The target is an archaeal protein annotated as a co-chaperone DjlA N-terminal domain-containing protein, and the sequence used here may represent a single domain of it.

Target sequence: MSALFPDGLVHRSPQELVRYAEVLVFIAAADGELVREEIAIIEAMMGRVMLHPESRVTVRSGFEQPIPLEQSLADLEPALVRYILRDAALVAAVDGDYDNKELRALRKIAKAAEVSTAQLSNLLDWVAEGWNWFEKGLNLLEE

The starting design is a helical minibinder of 75 residues: MDPKVQFLFFKLIFMLLYLARSSKHGGSGDEDDVKKVIKQLEALIEALKNSNDFDPEEVEYQASGLEDVIEILKN

Predicted starting complex, target first:
Amino acid sequence: MSALFPDGLVHRSPQELVRYAEVLVFIAAADGELVREEIAIIEAMMGRVMLHPESRVTVRSGFEQPIPLEQSLADLEPALVRYILRDAALVAAVDGDYDNKELRALRKIAKAAEVSTAQLSNLLDWVAEGWNWFEKGLNLLEE
Amino acid sequence: MDPKVQFLFFKLIFMLLYLARSSKHGGSGDEDDVKKVIKQLEALIEALKNSNDFDPEEVEYQASGLEDVIEILKN
Repeated sequence: MSALFPDGLVHRSPQELVRYAEVLVFIAAADGELVREEIAIIEAMMGRVMLHPESRVTVRSGFEQPIPLEQSLADLEPALVRYILRDAALVAAVDGDYDNKELRALRKIAKAAEVSTAQLSNLLDWVAEGWNWFEKGLNLLEE
Repeated sequence: MDPKVQFLFFKLIFMLLYLARSSKHGGSGDEDDVKKVIKQLEALIEALKNSNDFDPEEVEYQASGLEDVIEILKN
């Protein structure tokens, strides 16, 4: 079982998965209002982890005013927070460069996940490599 | 979750990130790219619904999320 894949999220309680999604909303909204495409990312991730529709309504209520990060992370196991951190780093990559607010938030999540600064750096490198892989694919298939 | 479906979800996430990045930096996403992403979403939904390997209730939850994404992208 790989900790890098979302398998560890699909068996979490609805309450834990709401907290997961709340953190993603916080990250996406860190630099301003959510754009349509960021909302789409959050909806896709809620669906992938099979978040119950009523719980999705709860998460959507925070789109205009995100739940404070500290509240969403409170009392969560570090193992769950590691999945949250991985996916938060993916969401934060939308701007191309991580701004200071996103980096501060990612460091707080990493602390709750018991992930070191070096491990966080490795995660961010992994996300950048994923982007490079994706962009190469676009160029190979486009004329 | 089927590894093929999981991989397609990760690919989709990067496609959505690509659209979001274009929207934030250019003011609007490429409409042709949005249509391509919607087509991939429709294919993924069909693949999920046709799979015999998944619990039907779980498929319904995942497919509903993808259908919501399609609705958002069309608006």

The site is mostly helical. It includes a hydrophobic surface formed by target residues I41, M45, L90, V94, W131 and F134, an acidic region around D31, E37 and E38, and a stretch from G47 to R60 that carries several arginines. The binder meets it with its first and third helices. All structures and changes in binding described here come from computation, and none has been checked by experiment. Each trial is compared with the working design, the best one found up to that point.

The first trial is H25R, on helix 1 of the binder, where the histidine hydrogen-bonds to the backbone of target D95. Predicted binding to the target is steady. The arginine only grazes D95, so the hydrogen bond appears to contribute little. The starting design remains the working design.

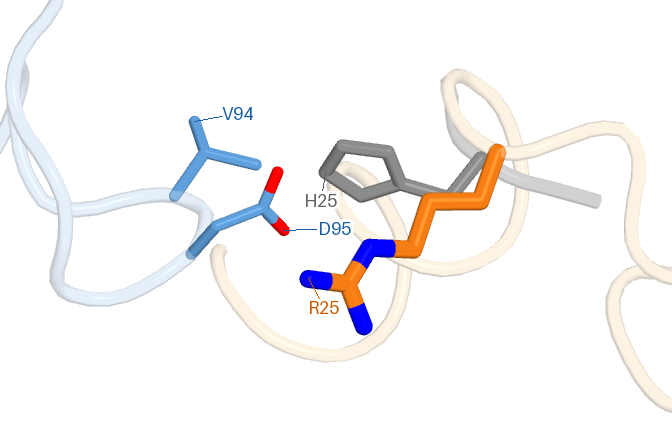
H25R beside target V94 and D95, with the old side chain in gray, the new one in orange and the target's residues in blue. Only one of the repeated predictions is pictured each time, with dashes for its possible hydrogen bonds; the description keeps to bonds found in a majority of the models.

The second trial, M1L, changes the binder's first residue, which lies in a loop and makes only glancing contact with target R48. With this mutation, the binder is expected to bind equally well. The leucine packs against target P6, but a contact at a probably mobile chain end may be worth little. Methionine stays.

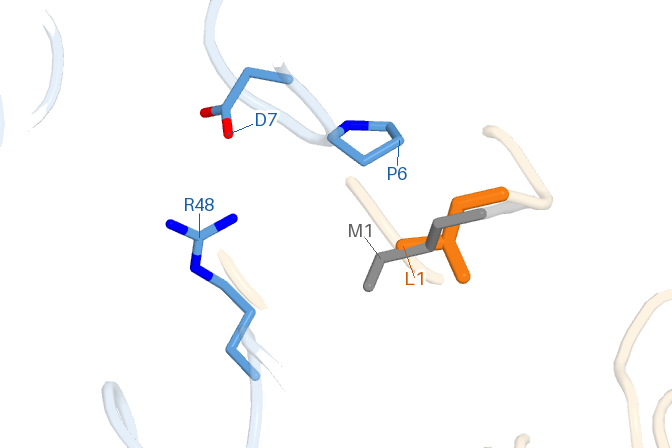
M1L with target P6, D7 and R48.

In the third trial, L19K replaces a helix 1 leucine that rests against target E37. The computed outcome is negative for binding. No reliable pose emerges for the variant, so its contacts cannot be read. A lysine might seem a natural partner for a glutamate, but the nonpolar packing of leucine may matter more here, and leucine is retained.

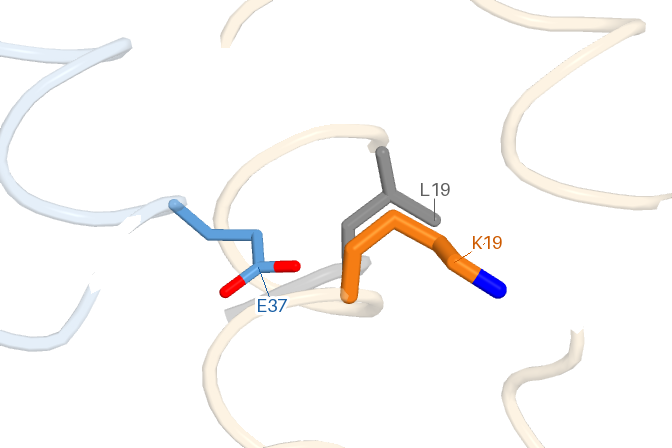
L19K and target E37.

The fourth trial, H25K, returns to the histidine that bonds to the backbone of target D95. Against the working design, the variant ties on predicted affinity. The lysine makes no lasting contact with the target, which again suggests that little depends on this side chain. The mutation is not adopted.

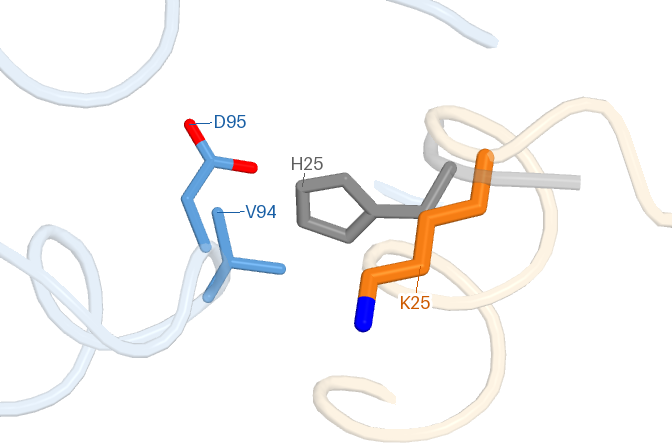
H25K near target V94 and D95.

The fifth trial, Y18G, removes a helix 1 tyrosine that lies against target W131, F134 and L138. The prediction makes this a non-event for binding. Glycine scarcely reaches W131, while binder K11 gains packing against target F134. That contact may offer some compensation, though it hardly explains why so large a side chain can be spared. The working design keeps its tyrosine.

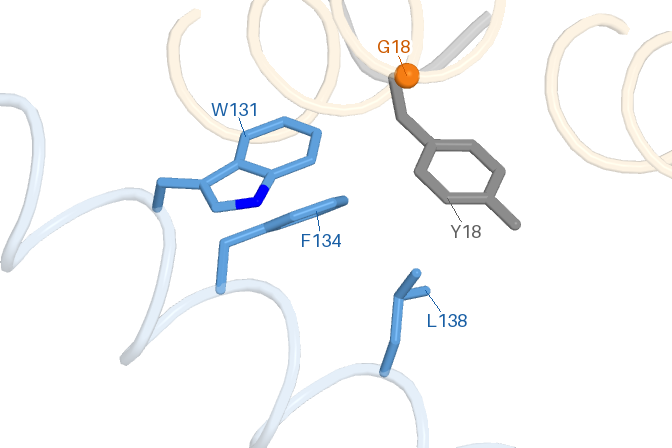
Y18G with target W131, F134 and L138.

The sixth trial moves to helix 3 with E58M, where the glutamate packs against target M50. With methionine in its place, the binder is modelled as binding just like the working design. The new side chain also rests on M50, so the contact seems indifferent to whether the residue carries a charge. Glutamate remains.

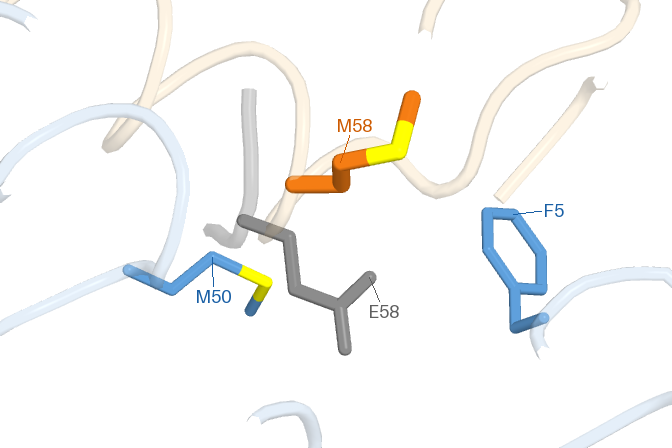
E58M alongside target F5 and M50.

The seventh trial is K24L. This helix 1 lysine forms salt bridges with target D31 and E38 and packs against V35 and E38. Predicted binding to the target is lower. Leucine preserves only the V35 contact. Binder S23 gains packing on target E37, but binder Q6 and L19 lose their contacts with target F5 and E37, respectively. The likely cost is the loss of a positive charge in an acidic region, and the mutation is rejected.

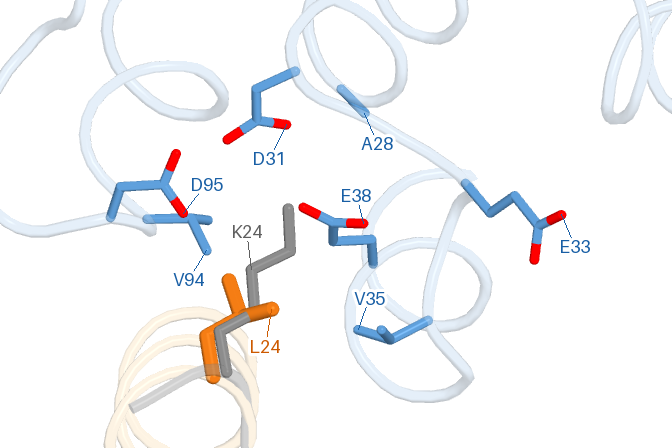
K24L among target A28, D31, E33, V35, E38, V94 and D95.

In the eighth trial, L19F puts an aromatic ring in place of the leucine that contacts target E37. If this mutation is made, the binder is expected to bind worse. Phenylalanine still packs on E37, and binder F10 and L17 gain contacts with target W133 and V91, respectively, while binder A20 loses target V94. The ring may shift the seating of the helix. Since lysine also fares worse, the position seems to suit a moderately sized aliphatic residue, and leucine stays.

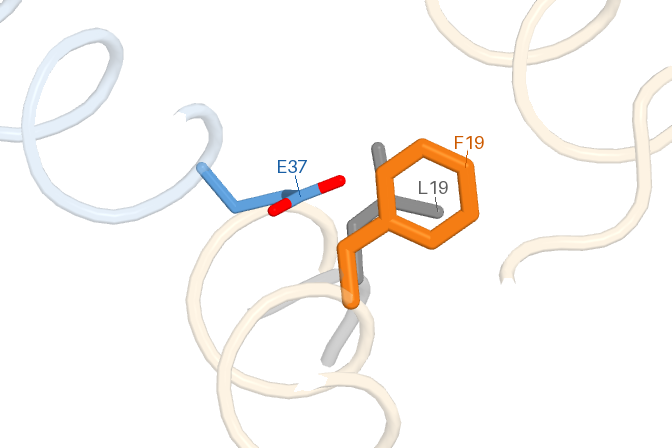
L19F next to target E37.

The ninth trial, L16E, alters a helix 1 leucine that packs against target A40 and I41. The computed outcome is strongly negative for binding. The variant cannot be placed on the target with confidence. Glutamate would probably be stripped of water against these nonpolar residues with no positive charge to pair with, and the mutation is discarded.

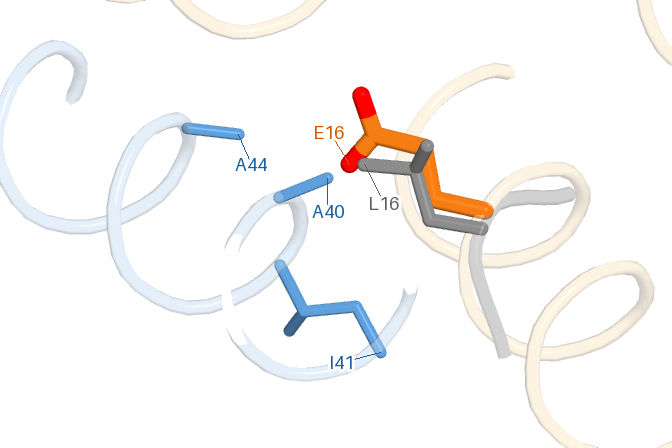
L16E with target A40, I41 and A44.

The tenth trial is F14W, at a helix 1 phenylalanine that sits against target L90, G130, W131 and F134. Against the working design, the variant wins on predicted affinity. Tryptophan touches the same residues, and its larger ring plausibly fills more of the hollow left by G130, which has no side chain. Elsewhere, binder F10 gains packing on target W133 and binder S23 on target E37, while binder Q6 and F7 lose target F5 and W133, respectively. F14W enters the working design.

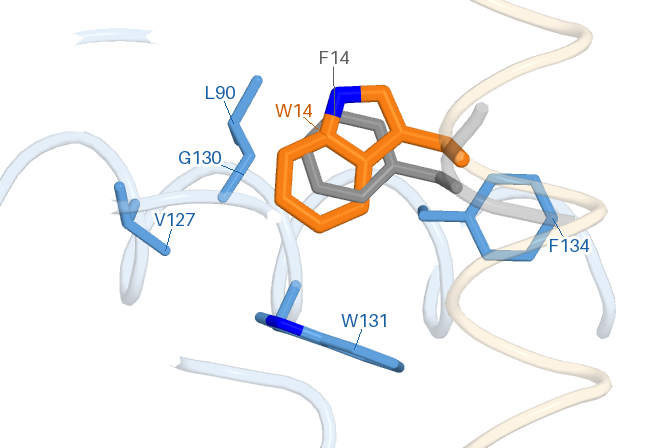
F14W among target L90, V127, G130, W131 and F134.

The eleventh trial, G65A, adds a methyl group to a helix 3 glycine that only brushes target G47 and R56. By the prediction, this is a large gain for binding. Alanine packs against R56, binder I13 gains contact with target L4, and binder Q62 forms a hydrogen bond to the backbone of target G47. The methyl probably fills a small gap, and alanine's greater preference for helices may also steady this segment. G65A is carried forward with F14W.

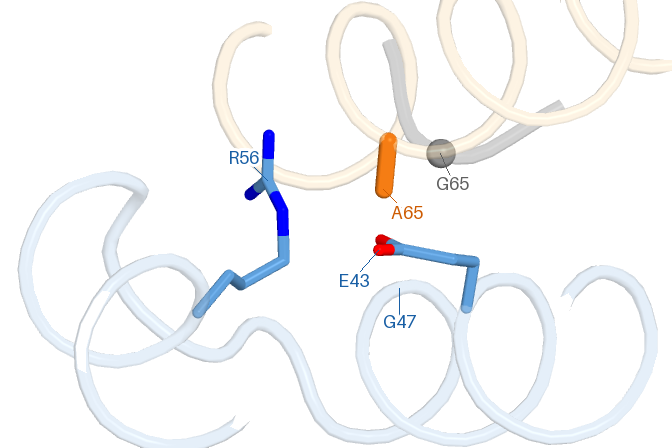
G65A with target E43, G47 and R56.

The twelfth trial is V34L, on helix 2 of the binder, where the valine makes marginal contact with target R36. With leucine swapped in, the binder is expected to bind just like the working design. Leucine finds no persistent partner on the target, and binder I13 loses its contact with target L4. The position appears peripheral to the interface, and valine is kept.

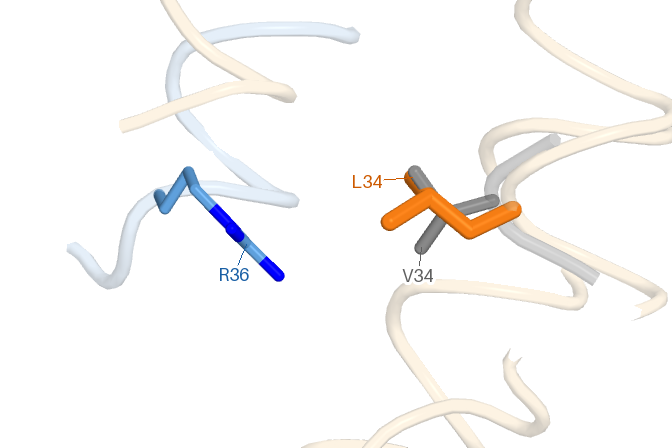
V34L near target R36.

The thirteenth trial applies H25R to the design that now carries F14W+G65A, again replacing the histidine bonded to the backbone of target D95. Predicted binding is steady. Arginine only skims target D95 and G96, so even with an aspartate close by, the added charge seems to find no useful partner. Histidine remains.

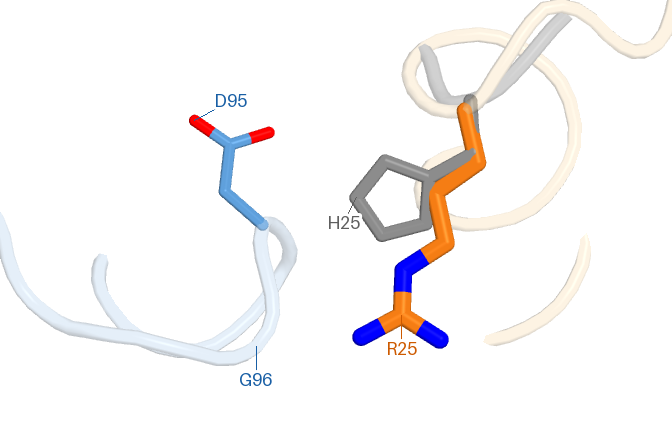
H25R beside target D95 and G96.

In the fourteenth trial, A65K replaces the helix 3 alanine that packs against target R56. With this mutation, the binder is expected to bind far worse. Lysine still contacts R56, but the surroundings change. Binder Y61 gains a hydrogen bond to the backbone of target L51 while losing its packing on H52 and its own backbone bond to R56, and binder F9 loses target G47. A long cationic side chain probably crowds a space suited to a methyl group and is repelled by target R56 and R60. Alanine is retained.

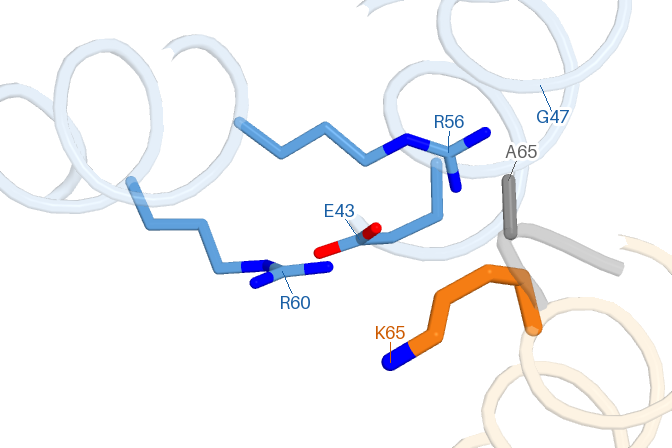
A65K with target E43, G47, R56 and R60.

The fifteenth trial, F9Y, adds a hydroxyl to a helix 1 phenylalanine that lies against target G47 and R48. The computed outcome is positive for binding. Tyrosine keeps only the R48 contact, and binder Q62 loses its hydrogen bonds to the backbone of target G47 and R48, so the contacts do not account for the gain. A more polar ring may simply be better suited to lying beside an arginine. F9Y joins the working design.

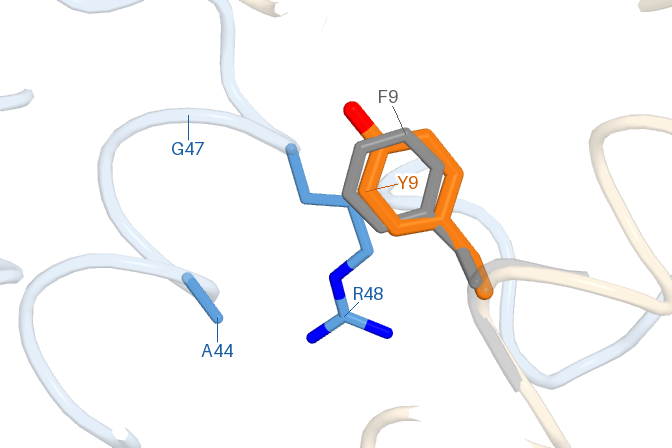
F9Y with target A44, G47 and R48.

The sixteenth trial is Y61R. This helix 3 tyrosine packs against target M50, H52 and P53, and its backbone hydrogen-bonds to target R56. Against the working design, the variant ties on predicted affinity. Arginine gives up P53 but keeps the other contacts, and it adds hydrogen bonds to H52 and the backbone of M50. The new polar contacts may roughly balance the lost ring packing. Tyrosine stays.

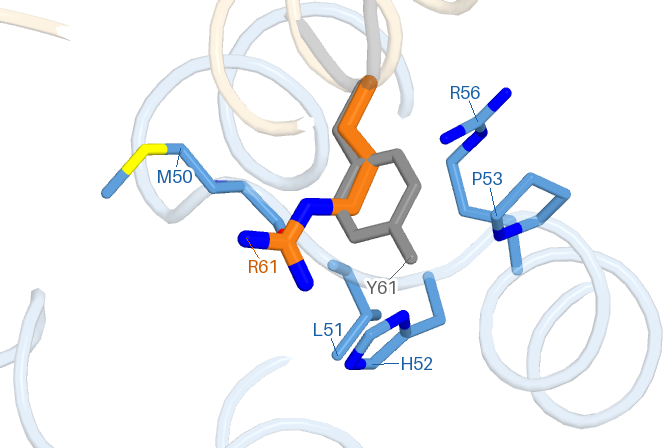
Y61R along target M50, L51, H52, P53 and R56.

The seventeenth trial, V69A, shortens a helix 3 valine in contact with target A40, E43 and A44. The prediction shows neither a gain nor a loss for binding. Alanine retains only A40, but binder Q62, L66 and I72 gain packing on target G47, A44 and I39, respectively, while binder L17 loses target I41. Neighboring residues apparently make up for the smaller side chain, and the mutation is not adopted.

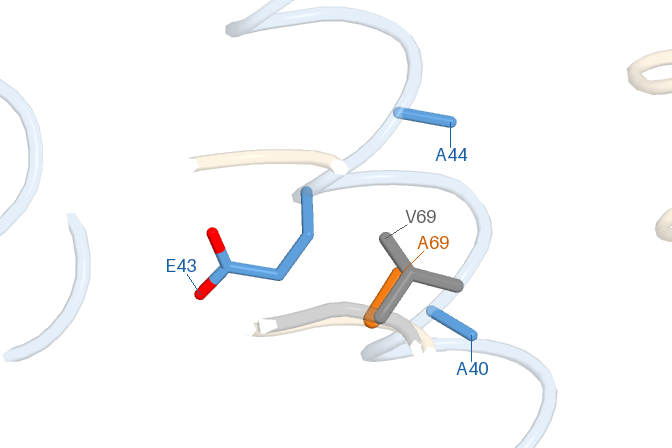
V69A with target A40, E43 and A44.

The best design overall carries F9Y+F14W+G65A. It is predicted to bind far better than the starting design, and its interface is modelled with confidence.

Final sequence: MDPKVQFLYFKLIWMLLYLARSSKHGGSGDEDDVKKVIKQLEALIEALKNSNDFDPEEVEYQASALEDVIEILKN

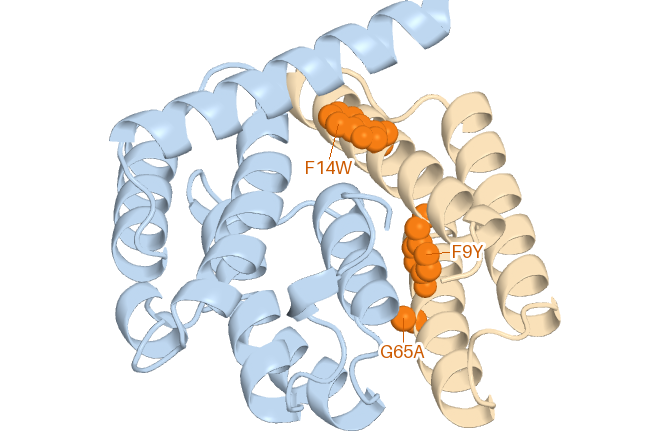
The whole final complex, with the target in pale blue, the binder in pale orange and the side chains that differ from the start as orange spheres.

The predictions favor a binder whose first helix presents nonpolar side chains to the hydrophobic surface of the target. Binder position 14 does better with tryptophan than with phenylalanine against target L90, G130, W131 and F134, and position 16 suits leucine against target A40 and I41. Leucine is also preferred at position 19, beside target E37, and tyrosine at position 9, beside target R48. At position 24, the predictions favor a lysine that pairs with target D31 and E38. On the third helix, position 65 is best served by alanine, whose small side chain fits against target R56. Binder I13, L17 and R21 add further packing, and binder D68 forms salt bridges with target R56 and R60, although these positions are not tested.

The changes to avoid, by the same predictions, are an acidic residue at binder position 16, lysine or phenylalanine at 19, loss of the positive charge at 24, and either glycine or a long basic side chain at 65. Binder positions 1, 18, 25, 34, 58, 61 and 69 tolerate the substitutions tried without benefiting from them. The computed results thus favor close steric fit and matched charge at a few positions over simply adding contacts.